# Side-chain substitutions in a minibinder for arsenate reductase

The target was a bacterial arsenate reductase (glutaredoxin).

Target sequence: MSLLNENKIHYTVIEYLKNPLSFNDVLLLSKKLSLDPREFVRKNEKDFKENNLELMIEDKNKMAQSISKFPKIMERPILVKGDKAIIGRPPENILKLVQK

Starting binder sequence: PLEIAKAIVKRGGLDVDAFVRFLETGDEKELEKIRDFLQKNGISLEKLDQAEKELKAFFEKYGHLLSPRERRNMRRFIEFLENLPIIIIIPQ

The predicted pose of the binder on its target:
């Protein structure tokens, strides 16, 4: 967040826990990231372990549904711009997309 | 044809009144109102993405029917949507 402010970037915020992404939103995000849903989950999260989500990891649709159902397992922050997105880990990656 | 564009903007969860004022005036303050509207009313990534694509298709097919001012400002609006950064976080 502060990195975007320091570069005077106008951005809009989705607070994922308050406004969870739908299944279709997650699939769209997967396309924009050019990553399968399993590539942007946090496998060490409690919800991932307690709900045995690793059994679903090879099924893109089931993993996307799991991200929608258990928002905390999604990797963040993620910046979306047009048809592209990038995971902001490390935070400097966000600048790669917004400064193009 | 403008009513088609307004319907597309509405389906995308965008402020239609600010959109119309932007087409008429080119005032970037109207784009700021659109950002604020999205923030206040929530964002659907799917609906916003679809609205951008539909508006591009509308402009390609019907843009010649708009006034020169409206065409210029429509292109600017489409560019605004294409370059709108949306960050997804989990607040503490």
């Amino acid at each position: 967040m502060s990195l975007l402010n320091e570069n005077k970037i106008h951005y809009t915020v989705i607070e994922y826990l308050k406004n969870p992404l739908s299944f279709n939103d997650v699939l769209l995000l997967s396309k924009k990231l050019s990553l399968d849903p399993r590539e942007f989950v946090r496998k060490n999260e409690k919800d991932f372990k307690e709900n045995n989500l690793e059994l679903m990891i090879e099924d893109k649709n089931k993993m996307a549904q799991s991200i929608s159902k258990f928002p905390k397992i999604m990797e963040r922050p993620i910046l979306v711009k047009g048809d592209k997105a990038i995971i902001g880990r490390p935070p400097e990656n966000i600048l790669k997309l917004v400064q193009k | 044809p403008l009513e088609i564009a307004k319907a597309i903007v509405k389906r995308g969860g965008l402020d239609v009144d600010a959109f119309v004022r932007f087409l008429e005036t080119g005032d970037e303050k109207e784009l700021e109102k659109i950002r604020d509207f999205l923030q206040k009313n929530g964002i659907s990534l799917e609906k916003l993405d679809q609205a951008e694509k539909e508006l591009k298709a509308f402009f390609e097919k019907y843009g010649h029917l708009l006034s020169p001012r409206e065409r210029r400002n429509m292109r600017r609006f489409i560019e605004f949507l294409e370059n709108l950064p949306i960050i997804i976080i989990i607040p503490q």

All structures and changes in binding described here were computed, and none was measured in the laboratory.

## Glu46Val

The Glu46Val variant was predicted to bind more strongly than its parent, the starting design. In binder helix 4, Glu46 had rested against target Asn24, with its negative charge close to that of Asp25. Valine kept the backbone hydrogen bond to target Asp25 and packed against Asn24, Asp25 and Leu28, while binder Leu45 gained packing and a backbone hydrogen bond with the same aspartate. Relief of charge repulsion probably let the helix settle more closely. This variant became the parent.

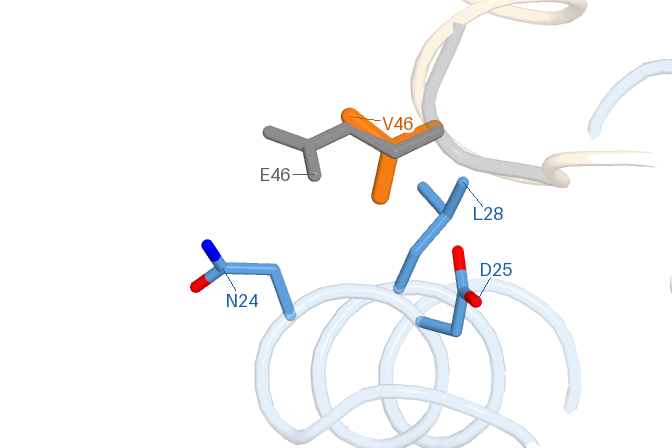
Glu46Val beside target Asn24, Asp25 and Leu28, with the old side chain gray, the new one orange and target residues blue. These views use one predicted model apiece and draw its polar contacts as dashes; the description keeps to bonds found in a majority of the models.

## Glu24Leu

There was reason to expect that Glu24Leu would make binding neither stronger nor weaker. Neither side chain made a lasting contact with the target from this position in binder helix 2, which may explain why losing the charge mattered little. The parent was retained.

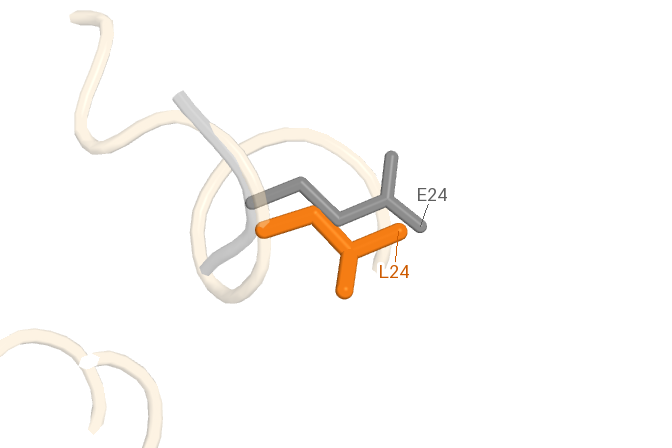
Glu24Leu, with no target residue near enough to be drawn.

## Ile43Trp

With Ile43Trp, the binder was predicted to bind far worse. Ile43, in a binder loop, had lain against Thr12 and Ile14 on a target strand. The variant could not be placed reliably on the target, so its contacts were unknown, but the indole ring may have been too large for the space. Isoleucine was kept.

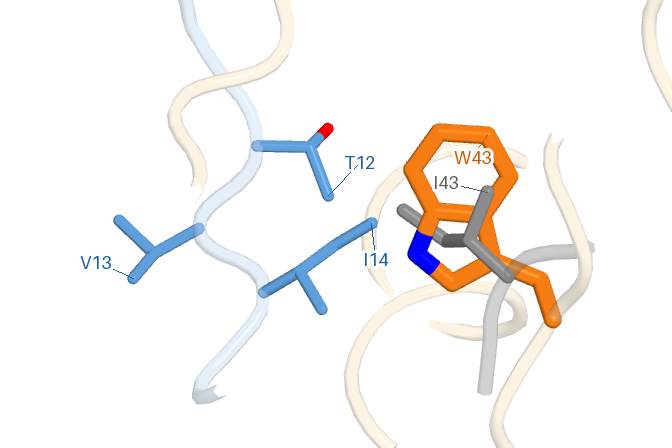
Ile43Trp with target Thr12, Val13 and Ile14.

## Val46Lys

Predicted binding of the Val46Lys variant was far weaker than that of the parent. Binder Val46 had packed against target Asn24, Asp25 and Leu28, whereas lysine gave no dependable model of the complex. Although a positive charge might seem a natural partner for target Asp25, both lysine and glutamate fared worse than valine, suggesting that compact nonpolar packing mattered more. Valine stayed.

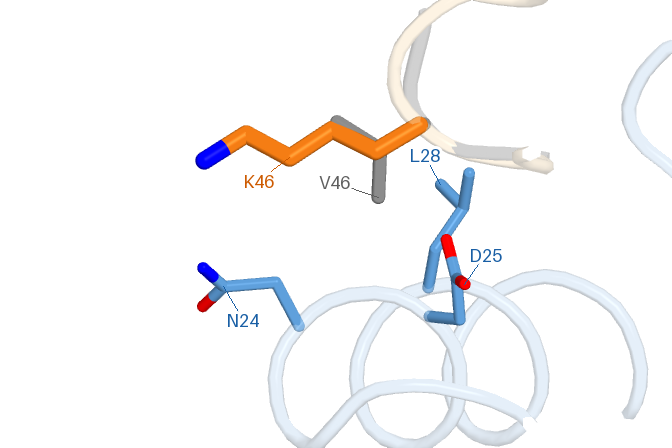
Val46Lys with target Asn24, Asp25 and Leu28.

## Lys53Thr

Lys53Thr was expected to weaken binding. From binder helix 4, Lys53 had formed a salt bridge with target Asp83, while the short, neutral threonine made no persistent contact. Loss of the ion pair was the likely cost, and the substitution was not carried forward.

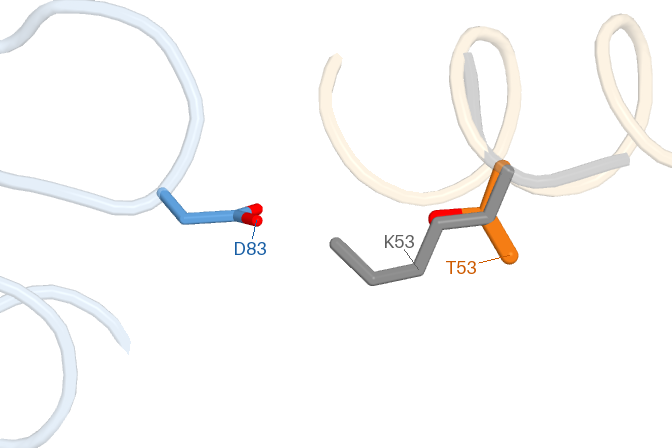
Lys53Thr with target Asp83.

## Asn83Leu

With Asn83Leu, modelled binding was far worse. Asn83, in binder helix 5, had leaned against target Lys81, and the leucine variant had no well-defined binding arrangement. A polar amide may suit that charged neighbor better than a hydrocarbon does, although this modest contact did not account for so large a loss. The parent stood.

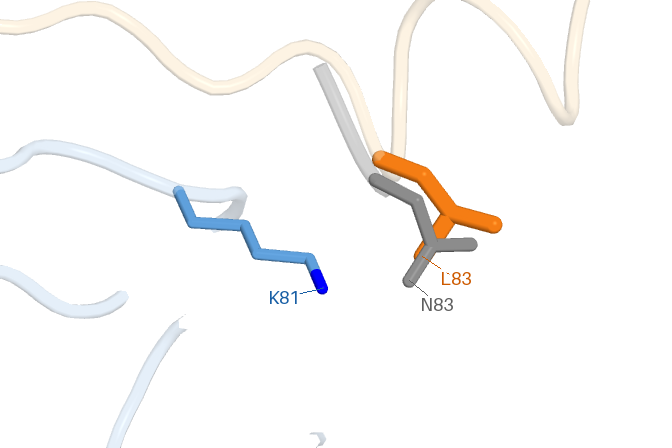
Asn83Leu with target Lys81.

## Leu45Tyr + Ile89Phe

The Leu45Tyr + Ile89Phe variant was predicted to bind far more weakly than the parent. Leu45, in binder helix 4, had packed against target Ile14, Leu21 and Asp25. Ile89, in the binder strand, had touched target Val13 and shared backbone hydrogen bonds with Ile14 and Tyr16. No trustworthy complex emerged for the variant. Either aromatic ring might have crowded the interface, but their effects could not be separated, and neither was kept.

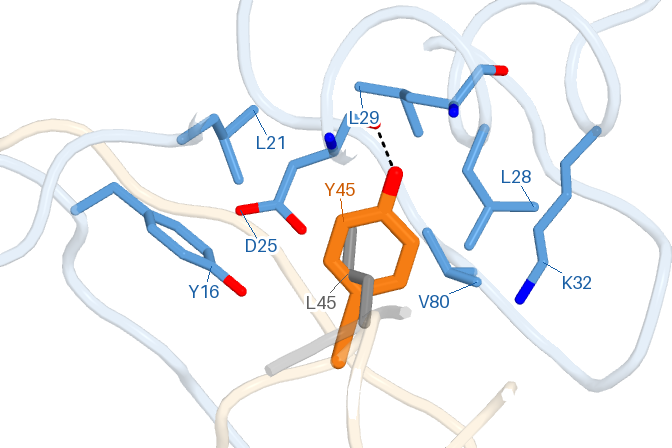
Leu45Tyr among target residues including Leu21, Asp25, Leu28 and Leu29.

## Leu45Asn

There was reason to expect that Leu45Asn would make binding far weaker. The variant's position on the target was uncertain. Asparagine is close to leucine in size but polar, so the result suggested that target Ile14 and Leu21 needed a hydrophobic partner. Burying an amide is costly unless new hydrogen bonds replace those it made with water. Leucine was retained.

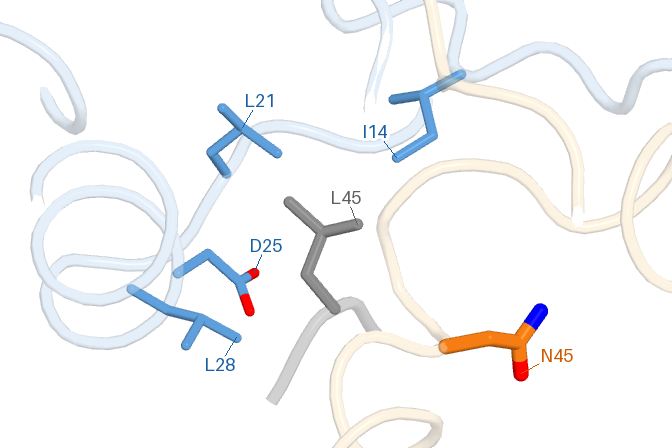
Leu45Asn laid onto the parent's pose, with target Ile14, Leu21, Asp25 and Leu28.

## Arg35Phe

With Arg35Phe, the binder was predicted to bind worse. Arg35, in binder helix 3, had packed against target His10 and hydrogen-bonded to it. Phenylalanine lost that bond but spread over target His10, Tyr11 and Thr12. Binder Gln39 also gained a hydrogen bond to target Thr12, and binder Ile86 and Ile89 gained packing against target Thr12 and Met1, respectively. These additions apparently did not compensate for losing a flexible, positively charged side chain. Arginine stayed.

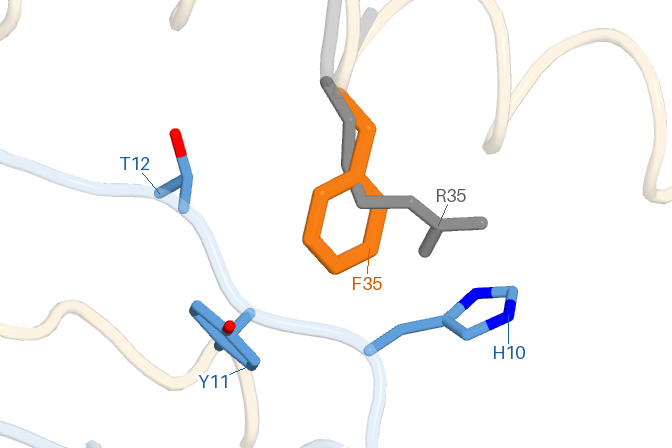
Arg35Phe with target His10, Tyr11 and Thr12.

## Arg35Lys

Computed binding of the Arg35Lys variant was on par with that of the parent. Lysine only grazed target His10 and Thr12, so arginine's hydrogen bond appeared dispensable. Taken with the phenylalanine result, this suggested that charge or polarity mattered more here than any particular contact. The parent was unchanged.

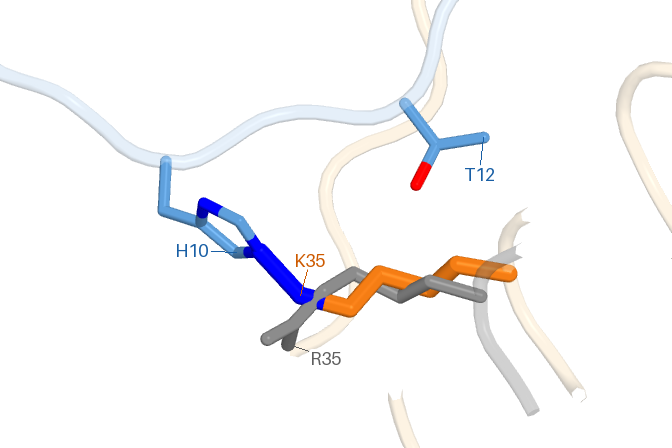
Arg35Lys with target His10 and Thr12.

## Leu45Asn + Ile87Met

Leu45Asn + Ile87Met was expected to weaken binding greatly. Ile87, in the binder strand, had packed against target Met1, Tyr11, Val13 and Pro77, with backbone hydrogen bonds to Thr12 and Ile14. The variant yielded no reliable complex. Because Leu45Asn alone had already caused a large loss, the result showed only that methionine did not rescue it. Both substitutions were discarded.

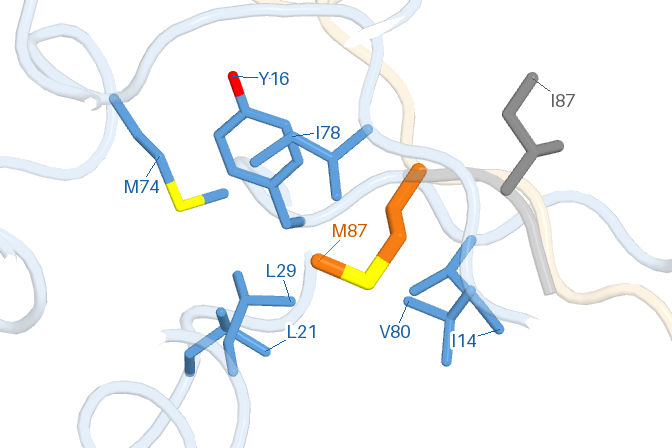
Ile87Met with target residues including Ile14, Tyr16, Ile78 and Val80.

## Leu45Arg

With Leu45Arg, the binder was predicted to bind far worse. No convincing arrangement on the target was found, despite the possibility of an ion pair with target Asp25. Like asparagine, arginine probably brought a polar group to where target Ile14 and Leu21 favored hydrocarbon. Leucine again remained.

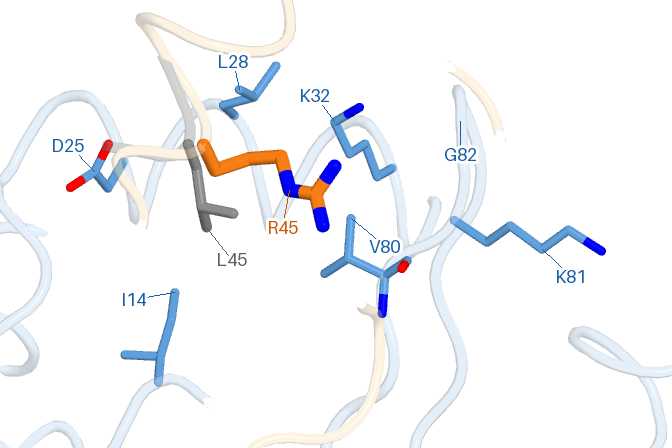
Leu45Arg laid onto the parent's pose, with target residues including Ile14, Asp25, Leu28 and Lys32.

## Ile88Leu

Predicted binding of the Ile88Leu variant was stronger than that of the parent. In the binder strand, Ile88 had packed against target Ile14, Tyr16 and Leu29 and paired with the backbone of Ile78. Leucine preserved these interactions and also packed against target Ile78. Moving the branch point one carbon outward probably improved the fit to this hydrophobic patch. Elsewhere, binder Arg35 lost its hydrogen bond to target His10, and binder Gln39 and Ile43 lost their packing against target Thr12. The variant became the parent.

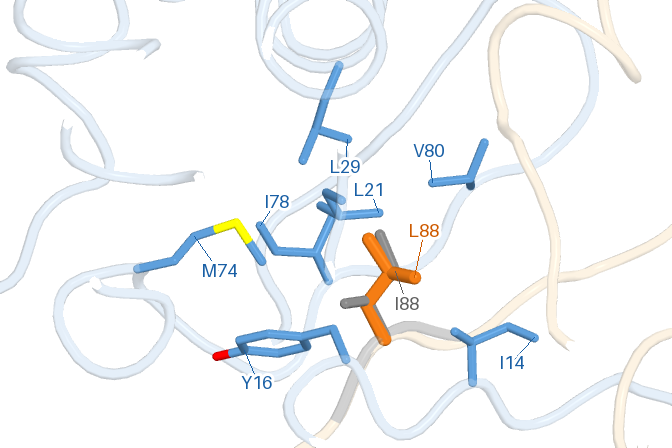
Ile88Leu among target residues including Ile14, Tyr16, Leu29 and Ile78.

## Ile87Trp

There was reason to expect that Ile87Trp would leave binding about the same. Tryptophan kept the strand's backbone hydrogen bonds and its contacts with target Met1, Val13 and Pro77, while exchanging Tyr11 for Leu4, Ile78, Leu79 and Ile94. Binder Pro85 and Leu88 also reached target Ile9 and Val80, respectively. The site seemed to have room for a large ring, but broader contact brought no predicted advantage, and isoleucine was retained.

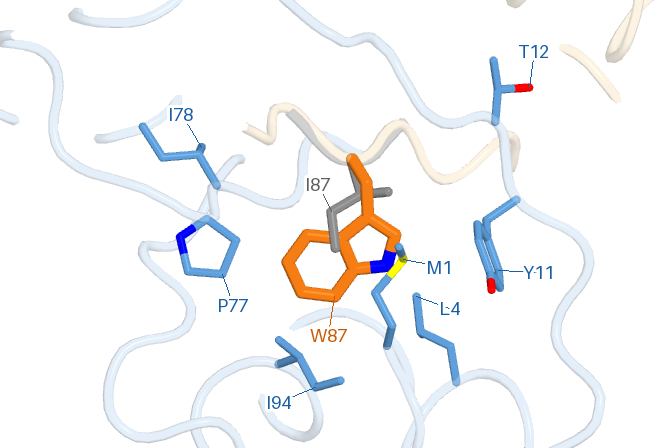
Ile87Trp among target residues including Met1, Leu4, Pro77 and Ile94.

## Ile90Ser

With Ile90Ser, the binder was predicted to bind better. In the loop after the binder strand, Ile90 had touched target Tyr16, Leu17, Lys72 and Arg76. Serine stayed against target Tyr16 and Leu17 and added a hydrogen bond to the tyrosine. Binder Ile89 replaced Pro91 against target Glu15, and binder Gln39 and Leu45 gained packing against target Thr12 and Leu29, respectively. A small polar residue may have suited this partly charged surface and let its neighbors adjust. This variant became the parent.

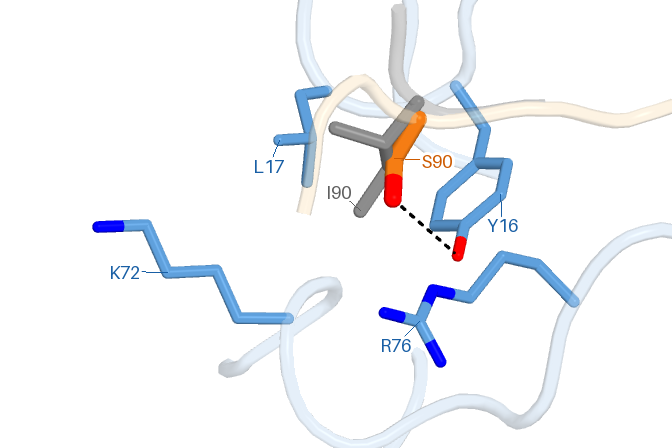
Ile90Ser with target Tyr16, Leu17, Lys72 and Arg76.

## Asn83Trp

Modelled binding of the Asn83Trp variant was weaker than that of the parent. Binder Asn83 had only brushed target Lys81. Tryptophan packed against it, but binder Gln92 lost a backbone hydrogen bond to target Arg42. Both hydrophobic replacements at binder position 83 had thus fared poorly, suggesting a preference for asparagine that its direct contacts did not explain. The parent was kept.

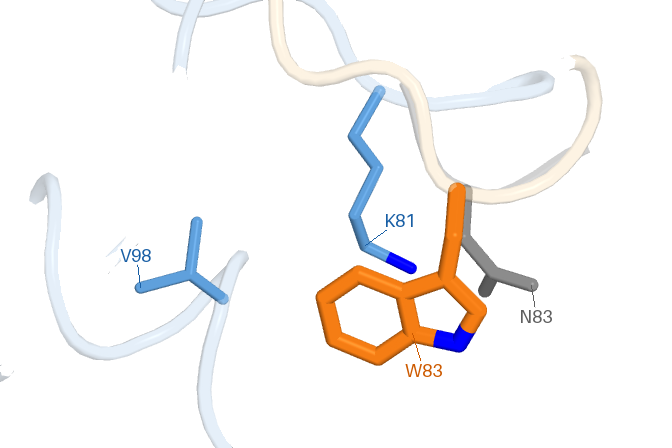
Asn83Trp with target Lys81 and Val98.

## Ser90Gln

Ser90Gln was expected to make binding weaker. Like serine, glutamine hydrogen-bonded to target Tyr16 and packed against Tyr16 and Leu17. Binder Pro91 regained target Glu15, but packing was lost between binder Leu88 and target Tyr16 and between binder Gln39 and target Thr12. The backbone hydrogen bond from binder Gln92 to target Arg42 also disappeared. Serine's advantage therefore seemed to depend on its small size as well as any polar contact, and it was retained.

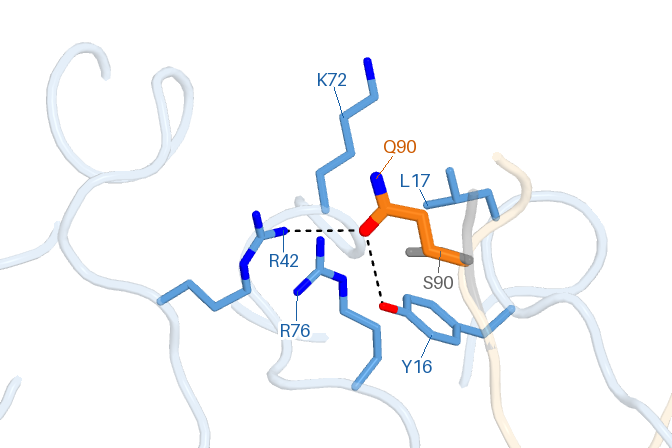
Ser90Gln with target Tyr16, Leu17, Arg42, Lys72 and Arg76.

## Ile43Val + Leu84Met

With Ile43Val + Leu84Met, the binder was predicted to bind better. Both positions lay in binder loops. Valine maintained the contact with target Ile14, and methionine, like leucine, only skimmed target Thr12, Val80 and Lys81. Binder Leu38 gained packing against target Thr12, and binder Pro85 exchanged target His10 for Val98. Binder Glu32 lost a hydrogen bond to target His10, and binder Leu45 lost contact with target Leu29. These scattered shifts offered no clear explanation, and neither substitution could be credited alone. Both were carried forward.

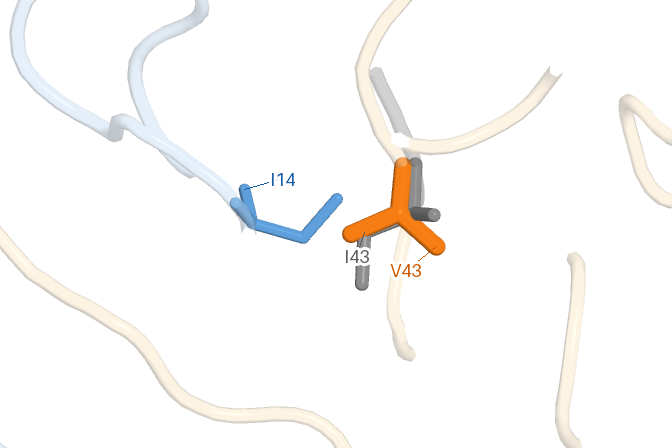
Ile43Val with target Ile14.

## Glu46Val + Ile88Leu + Ile90Ser + Ile43Val + Leu84Met

The best design combined these substitutions. Its interface was modelled with confidence, and it was predicted to bind far better than the starting design.

Final binder sequence: PLEIAKAIVKRGGLDVDAFVRFLETGDEKELEKIRDFLQKNGVSLVKLDQAEKELKAFFEKYGHLLSPRERRNMRRFIEFLENMPIILISPQ

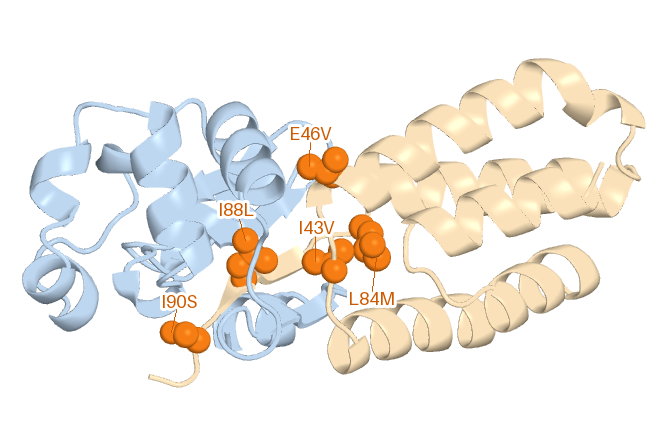
The final complex, with the target pale blue, the binder pale orange and side chains that differ from the start shown as orange spheres.

The predictions favored an interface built on binder residues 86 to 89, a strand whose backbone paired with target Thr12, Ile14 and Tyr16 on one side and Ile78 and Val80 on the other. Its side chains were hydrophobic, with leucine preferred to isoleucine at 88 and either isoleucine or tryptophan accepted at 87. Binder helix 4 supplied a second anchor, with Leu45 and Val46 covering target Leu21, Asp25 and Leu28, and binder Asp49 forming a salt bridge with target Lys32.

Around this core, the favored binder had a compact aliphatic residue at 43 (valine, tested only with Met84), a small polar residue at 90, arginine or lysine at 35, lysine at 53 and asparagine at 83. The predictions argued against polar or charged side chains at 45, long charged ones at 46, large rings at 35 or 43, hydrophobic replacements at 83, and aromatic rings at 45 and 89 together. Matching size and polarity to each site was a better guide to predicted binding than adding contacts.